The target was the putative beta-lactamase-inhibitor-like PepSY-like domain-containing protein from Bacteroidota.

Target sequence: MKKIMLVLACVMMTIGIQAKDVVTKVTVEELPEKAQKFIKEHFQAVQVKSVMQETDEDGVIEYTVRLKDKTEIEFDMVGAWNSVLVKKSAMPRFIVPVKVQNAIDKEFANKIIKKVENDGYSFDFDFSDGTEAEINAQGDVTELEIK

Starting minibinder sequence: EDLRIYDDDDDDGDPEERRERVARLRRRAVARRRRIQAEFLRTGDLEAGEWRLLFKVRQARRDGFSREFIAFLRRQVREFVAFALRQQRLRQQQ

The two are predicted to dock like this:
Amino acid sequence: MKKIMLVLACVMMTIGIQAKDVVTKVTVEELPEKAQKFIKEHFQAVQVKSVMQETDEDGVIEYTVRLKDKTEIEFDMVGAWNSVLVKKSAMPRFIVPVKVQNAIDKEFANKIIKKVENDGYSFDFDFSDGTEAEINAQGDVTELEIK
Amino acid sequence: EDLRIYDDDDDDGDPEERRERVARLRRRAVARRRRIQAEFLRTGDLEAGEWRLLFKVRQARRDGFSREFIAFLRRQVREFVAFALRQQRLRQQQ
Repeated sequence: MKKIMLVLACVMMTIGIQAKDVVTKVTVEELPEKAQKFIKEHFQAVQVKSVMQETDEDGVIEYTVRLKDKTEIEFDMVGAWNSVLVKKSAMPRFIVPVKVQNAIDKEFANKIIKKVENDGYSFDFDFSDGTEAEINAQGDVTELEIK
Repeated sequence: EDLRIYDDDDDDGDPEERRERVARLRRRAVARRRRIQAEFLRTGDLEAGEWRLLFKVRQARRDGFSREFIAFLRRQVREFVAFALRQQRLRQQQ
């Protein structure tokens, strides 16, 4: 009974019960450098409207970036992206690994991506027609719901 | 409907469609936890499995899902951790 994961699981459940977040507006320059680079590489043509920093009671930091085209991008505390939602613009192709791009091109070629979530292991896609898919880093479709 | 914000307390489209959507989301959450359990059996990586399930809890909170749905997702985390710890205990007996 000494696995560190037991301790982490108990702490995470307790934190989830006591969620009290502090949300503040910050500047683009206050984003982690990795997040700034992601925006510059994939969304260079669109101006940033706002950046919100959320800090929970345990000091865990997250960022939500809103662009003027109504795109929303979420980053973790080190600047790794967790979510991209587009409304007016197309989803950038190169935010996911090439094997995932190939799976999209092969299996979802005629569908428009509206949202991608990235947990660091797999990618969840929401398409404009209501189709939802999960694709792992190897390009396998591990979950599919067609509307 | 290109957003993932649904629960019983939200917009009042067809109530049966909302119940069916919630039921589908619950089934997908269970299926995902079971896939992550299978991955744990191959890798032994408890941290990865726990994180992936907690990620869904966090995204559901940010997307404004109901407290009941979020609690259901937290149950998936607890069930995975219990499964993983039992598997580790069984292997330690060898």

All structures and effects of sequence changes were inferred from computational predictions, and none was measured.

Introduced into the starting design, R32K produced a predicted gain in binding. In the binder's first helix, arginine had formed salt bridges with target D119 and E134. Lysine kept E134 and traded D119 for D124 as the pose shifted. Either side chain suited this acidic patch, and the swap of partners did not clearly explain the gain. This variant became the baseline.

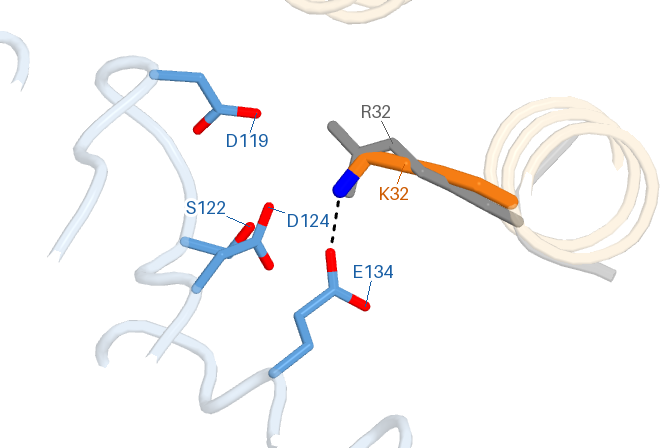
R32K beside target D119, S122, D124 and E134, with the old side chain in gray, the new one in orange and target residues in blue. Throughout, dashed lines are the polar contacts of just the one model drawn; the text goes by what most predictions agree on, which may be fewer bonds.

R52K was evaluated for its effect on binding, and the prediction was unfavorable. From the binder's second helix, arginine had packed against target D119 and Y121, formed salt bridges with D119 and E134, and hydrogen-bonded to S122. Lysine kept only the Y121 packing in a shifted pose. Charge alone was apparently insufficient, perhaps because arginine's broad guanidinium group can engage several partners at once. R52 stayed.

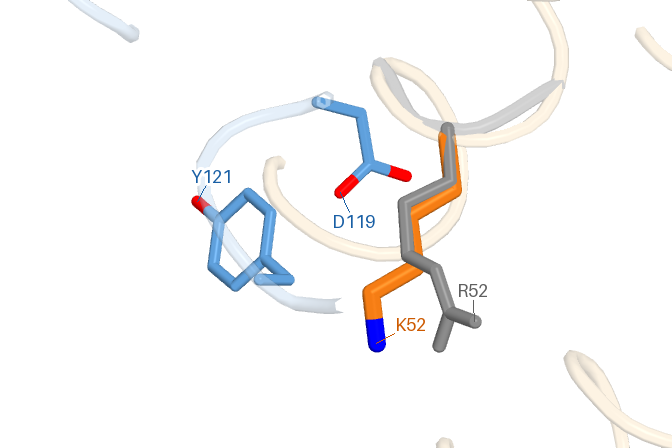
R52K near target D119 and Y121, with the old binder laid onto the new pose.

The modelled interaction with the target benefited in the Q59K/R75Q variant. Q59, in the binder's second helix, had only rested against target E117. Lysine kept that contact and added salt bridges to target E62 and E74 and a hydrogen bond to N82. Position 75, in the third helix, had no lasting contact before or after. A positive charge among glutamates was a plausible source of the gain, but neither replacement was tested alone. Both entered the baseline.

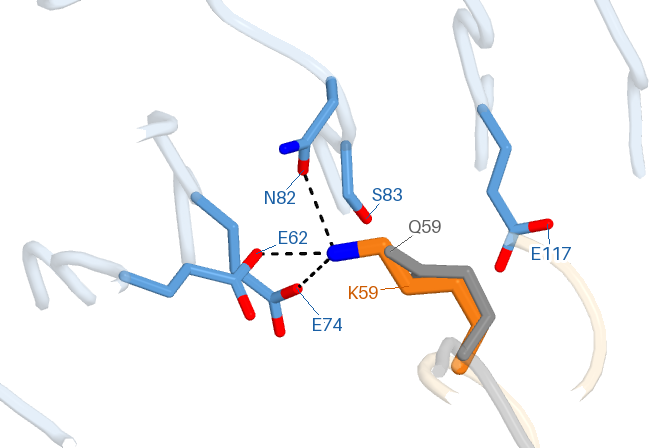
Q59K among target E62, E74, N82, S83 and E117.

In a word, the prediction for Q88I was neutral. Neither glutamine nor isoleucine at this site in the binder's third helix held a contact with the target, so the added hydrophobicity apparently had nothing to act on. The baseline was unchanged.

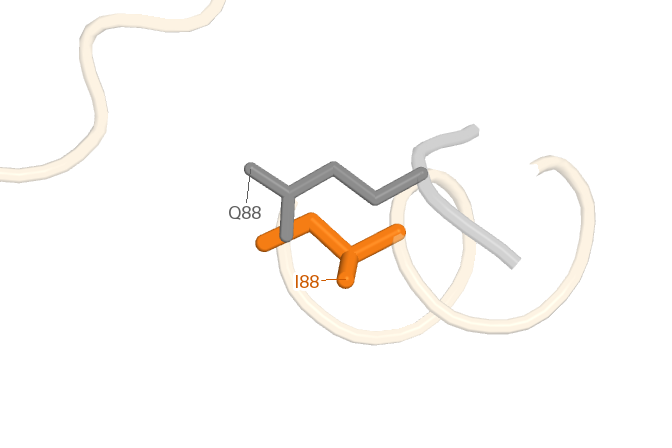
Q88I, with no target residue close enough to be drawn.

The predicted effect of G49Q was stronger binding. Glycine in the binder's second helix had made no steady contact, whereas glutamine packed against target Y121 and hydrogen-bonded to it. The pose shifted, bringing binder E39 against the same tyrosine and giving binder K32 a hydrogen bond to target S122, though K32 lost D124. Fuller contact around this loop tyrosine probably helped, as may glutamine's greater preference for helices. Q49 joined the baseline.

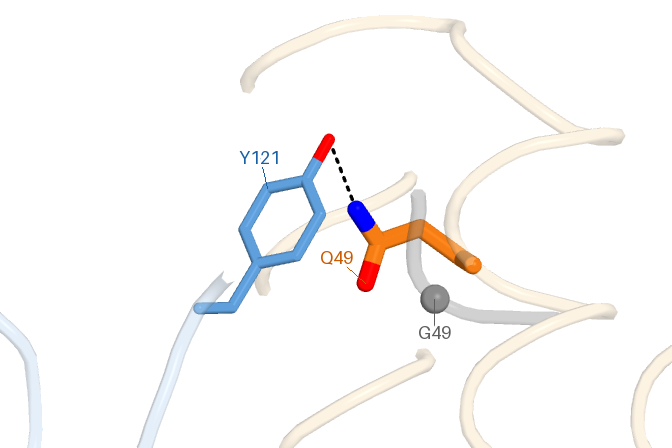
G49Q next to target Y121.

With R35K in place, the baseline was predicted to remain by far the better binder. Lysine in the first helix preserved the salt bridges to target E134 and E143 and the packing on T142, but lacked arginine's hydrogen bond to the T142 backbone. Binder Q49 also came away from target Y121. Arginine's reach and hydrogen-bonding geometry may therefore have helped set the pose in a way that charge alone could not.

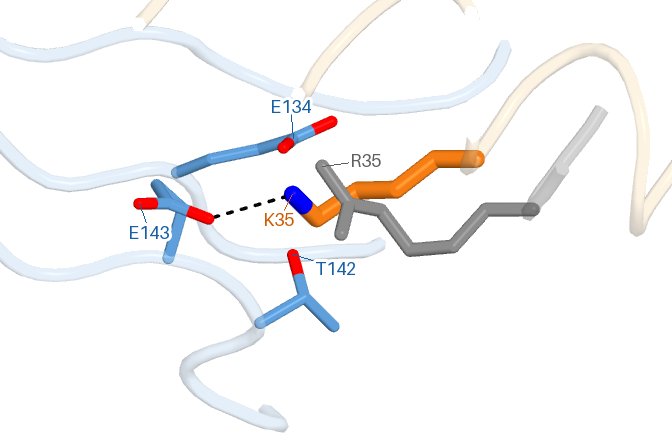
R35K with target E134, T142 and E143.

Added to the baseline, K59R/Q88I produced essentially no net change in predicted binding. Binder K59 by now formed salt bridges with target E74 and E117, close to the like charge of target K115, and arginine reproduced this arrangement. Position 88 again made no stable contact. Binder R62 lost its salt bridge to target E62 at no evident cost. Neither replacement was kept.

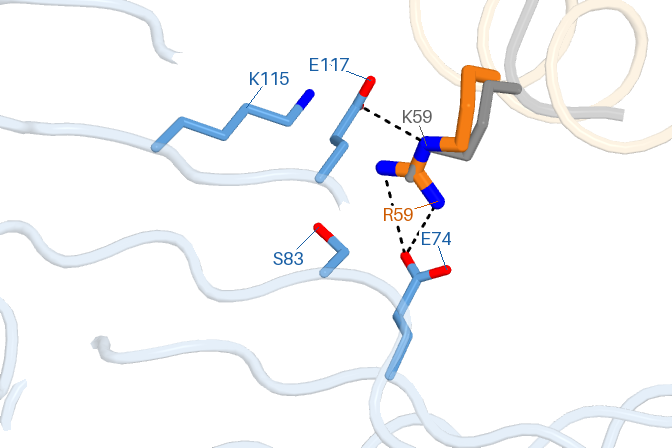
K59R with target E74, S83, K115 and E117.

K59R was then evaluated alone, and the computed call was neutral. Arginine again paired with target E74 and E117 and lay near K115, suggesting that these glutamates accepted either long, positive side chain. New packing of binder E1 on target K87 and binder F55 on target N118 brought no clear benefit, and K59 stayed.

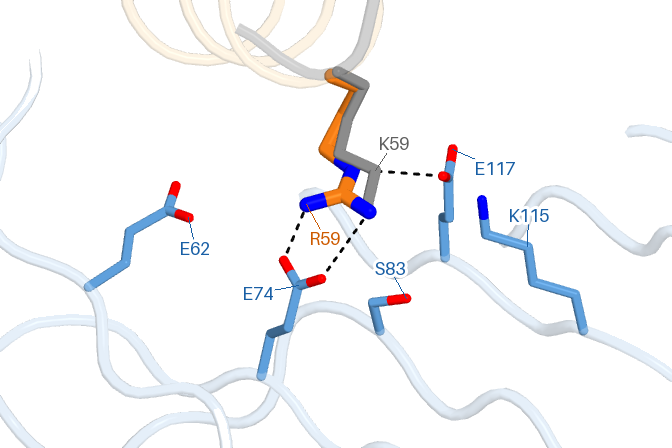
K59R among target E62, E74, S83, K115 and E117.

The predicted interaction was essentially unaffected when Q88I was retried on the updated baseline. Neither side chain engaged the target in any lasting way. The pose moved and binder R62 lost its hydrogen bond to target T64, without an apparent penalty. Q88 was retained.

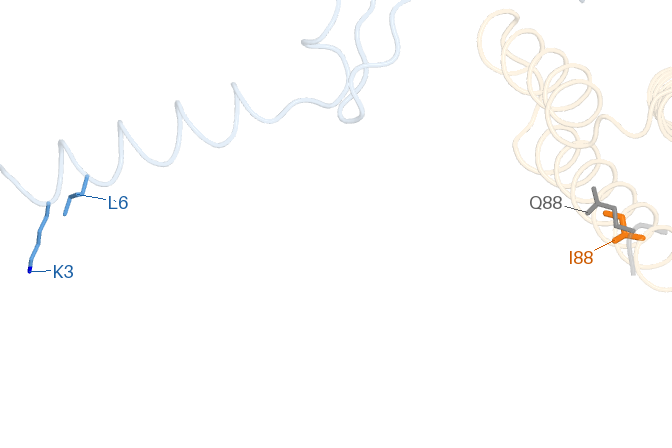
Q88I with target K3 and L6.

The one-word summary of the prediction for E1Q/K59R was neutral. E1Q removed a negative charge from the binder's N-terminal loop, where neither residue made a steady contact. R59 repeated lysine's pairing with target E74 and E117, and binder R62 again lost its salt bridge to target E62. The baseline stood.

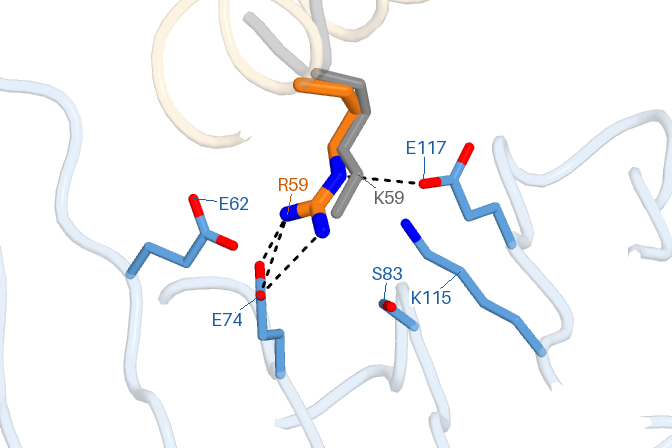
K59R from the E1Q/K59R variant, with target E62, E74, S83, K115 and E117.

The expected effect of K56L/V77A was much weaker binding. K56, in the binder's second helix, had formed a salt bridge with target D124, which leucine could not replace. V77, in the third helix, had packed against M13 in a target helix, and the smaller alanine lost that contact. Binder Q49 also lost its hydrogen bond to target Y121. Either replacement, or both, could have caused the drop, and neither was kept.

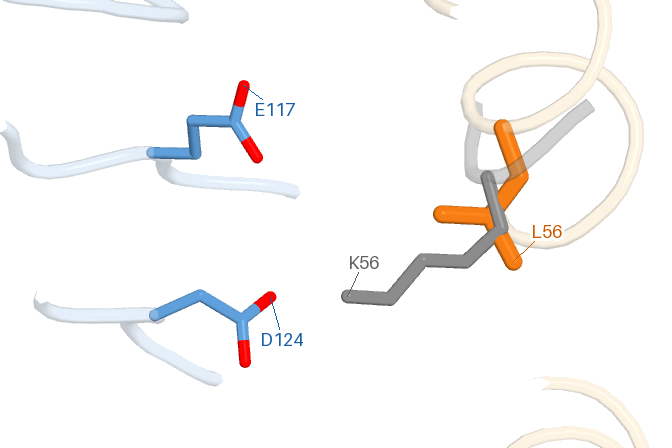
K56L near target E117 and D124.

With K32L, the variant was predicted to fall far behind the baseline. Binder K32 had formed salt bridges with target D119 and E134 and a hydrogen bond to S122, while leucine only grazed E134. The pose shifted, and binder R52 and K59 lost their links to target S122 and E74, respectively. This acidic patch seemed to need a positive partner, which arginine and lysine had supplied and leucine could not. K32 stayed.

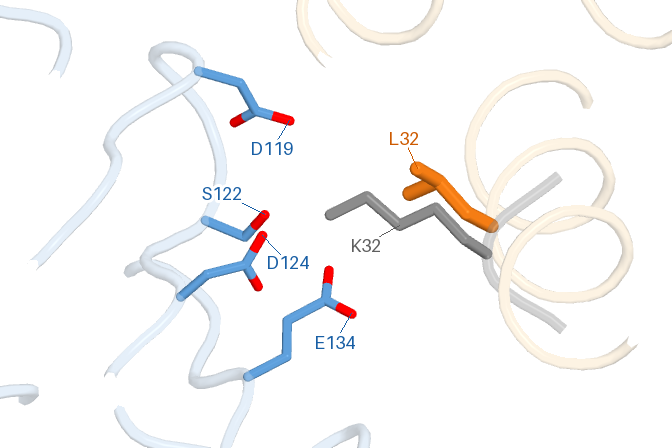
K32L facing target D119, S122, D124 and E134.

Introduced into the baseline, E20R/K59R left predicted binding about the same. The charge reversal at position 20, in the binder's first helix, involved no steady target contact before or after. R59 added target E62 to its salt-bridge partners, and binder R21 reached target E132, while binder A48 left target Y121. The extra ion pairs gave no net advantage, and the variant was not adopted.

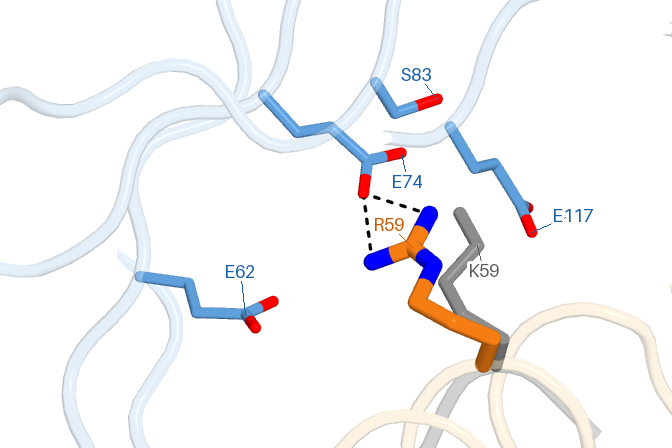
K59R from the E20R/K59R variant, with target E62, E74, S83 and E117.

E1Q was evaluated on its own, and the prediction was neutral. The binder's first residue had no persistent target contact as glutamate or glutamine, so its charge probably mattered little. Binder R62 lost its hydrogen bond to target T64, again without evident cost. E1 was retained.

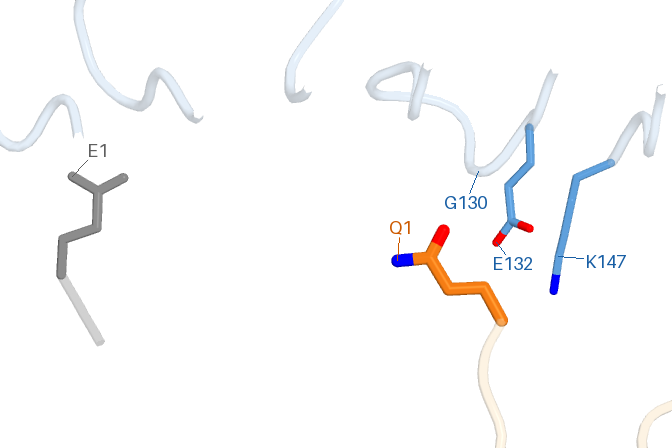
E1Q with target G130, E132 and K147, the old binder laid onto the new pose.

The modelled interaction suffered severely in the R52N variant. Binder R52 had lain against target D119 and Y121, with a salt bridge to D119 and a hydrogen bond to S122. With asparagine, the binder could not be placed reliably, so no new contacts could be described. Asparagine lacks both length and charge, which may explain why it fared worse than lysine had. R52 stayed.

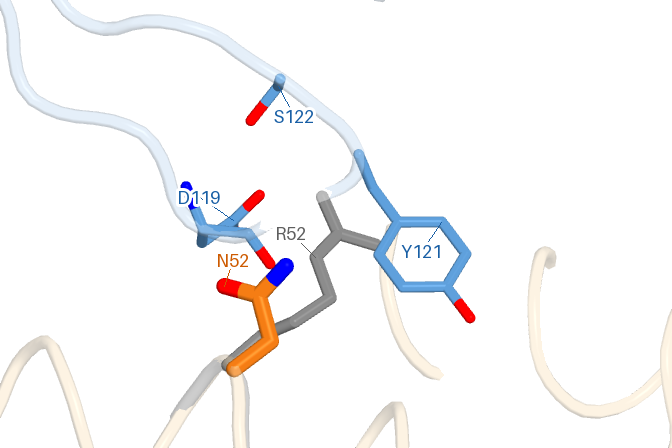
R52N near target D119, Y121 and S122, with the variant laid onto the earlier design's pose.

Put briefly, R35Q/Q88F was predicted to be much worse. Binder Q35 only brushed target E134, T142 and E143, losing arginine's salt bridges and backbone hydrogen bond. Binder K32 also lost its salt bridge to target D119, and binder R52 its hydrogen bond to S122. F88, like Q88, held no contact. R35Q was the likelier cause given the R35K result, although it was not isolated. The variant was dropped.

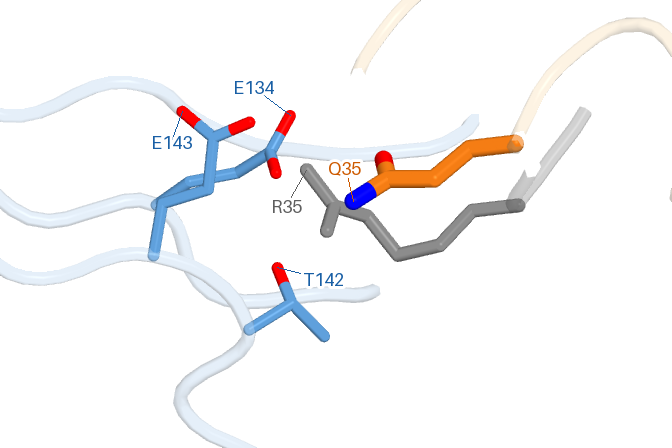
R35Q with target E134, T142 and E143.

The predicted effect of R61M/V77L was weaker binding. Position 61, in the binder's second helix, made no steady target contact with either residue. L77 lost valine's packing against target M13, and binder R28 lost its salt bridge to target E145 in the shifted pose. Valine may have fitted M13 better than either alanine or leucine, but position 77 was never changed alone. The baseline stood.

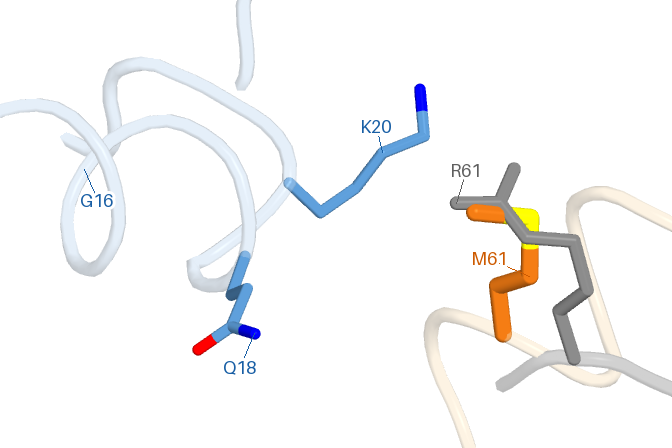
R61M with target G16, Q18 and K20.

The best design overall carried R32K/G49Q/Q59K/R75Q. It had a confidently modelled interface and was predicted to bind far better than the starting design.

Final sequence: EDLRIYDDDDDDGDPEERRERVARLRRRAVAKRRRIQAEFLRTGDLEAQEWRLLFKVRKARRDGFSREFIAFLRQQVREFVAFALRQQRLRQQQ

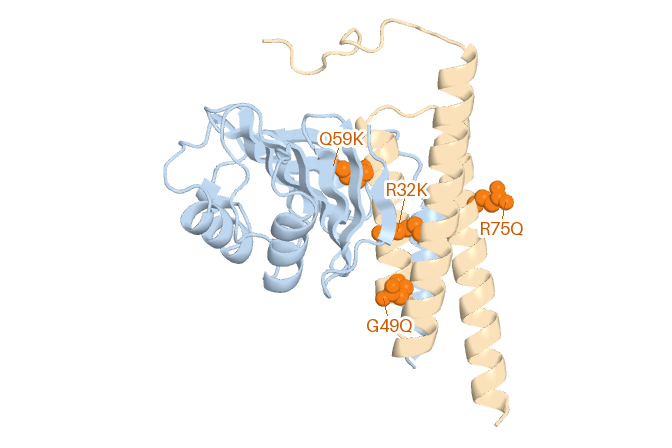
The final complex, with the target in pale blue, the binder in pale orange and side chains that differ from the start as orange spheres.

For this target, the predictions favored long, positive side chains facing its acidic strands and the loop bearing D119 and Y121. The clearest preferences were for arginine at binder position 35, against target E134, E143 and the T142 backbone, and at 52, against D119, Y121 and S122. Position 32 did best with lysine, near target D119 and E134, and 49 with glutamine rather than glycine, against Y121. Position 59 accepted lysine or arginine beside target E74 and E117.

Support for binder K56 at target D124 and binder V77 at target M13 came only from paired replacements. Binder R24, R28, F55, R62 and D63 also contributed to the modelled interface but were never varied.

The predictions argued against treating lysine as a substitute for arginine at binder positions 35 and 52, and against uncharged residues at 32, 52 and probably 35. The replacements tried at 1, 20 and 88, which lacked steady target contacts, offered no predicted benefit.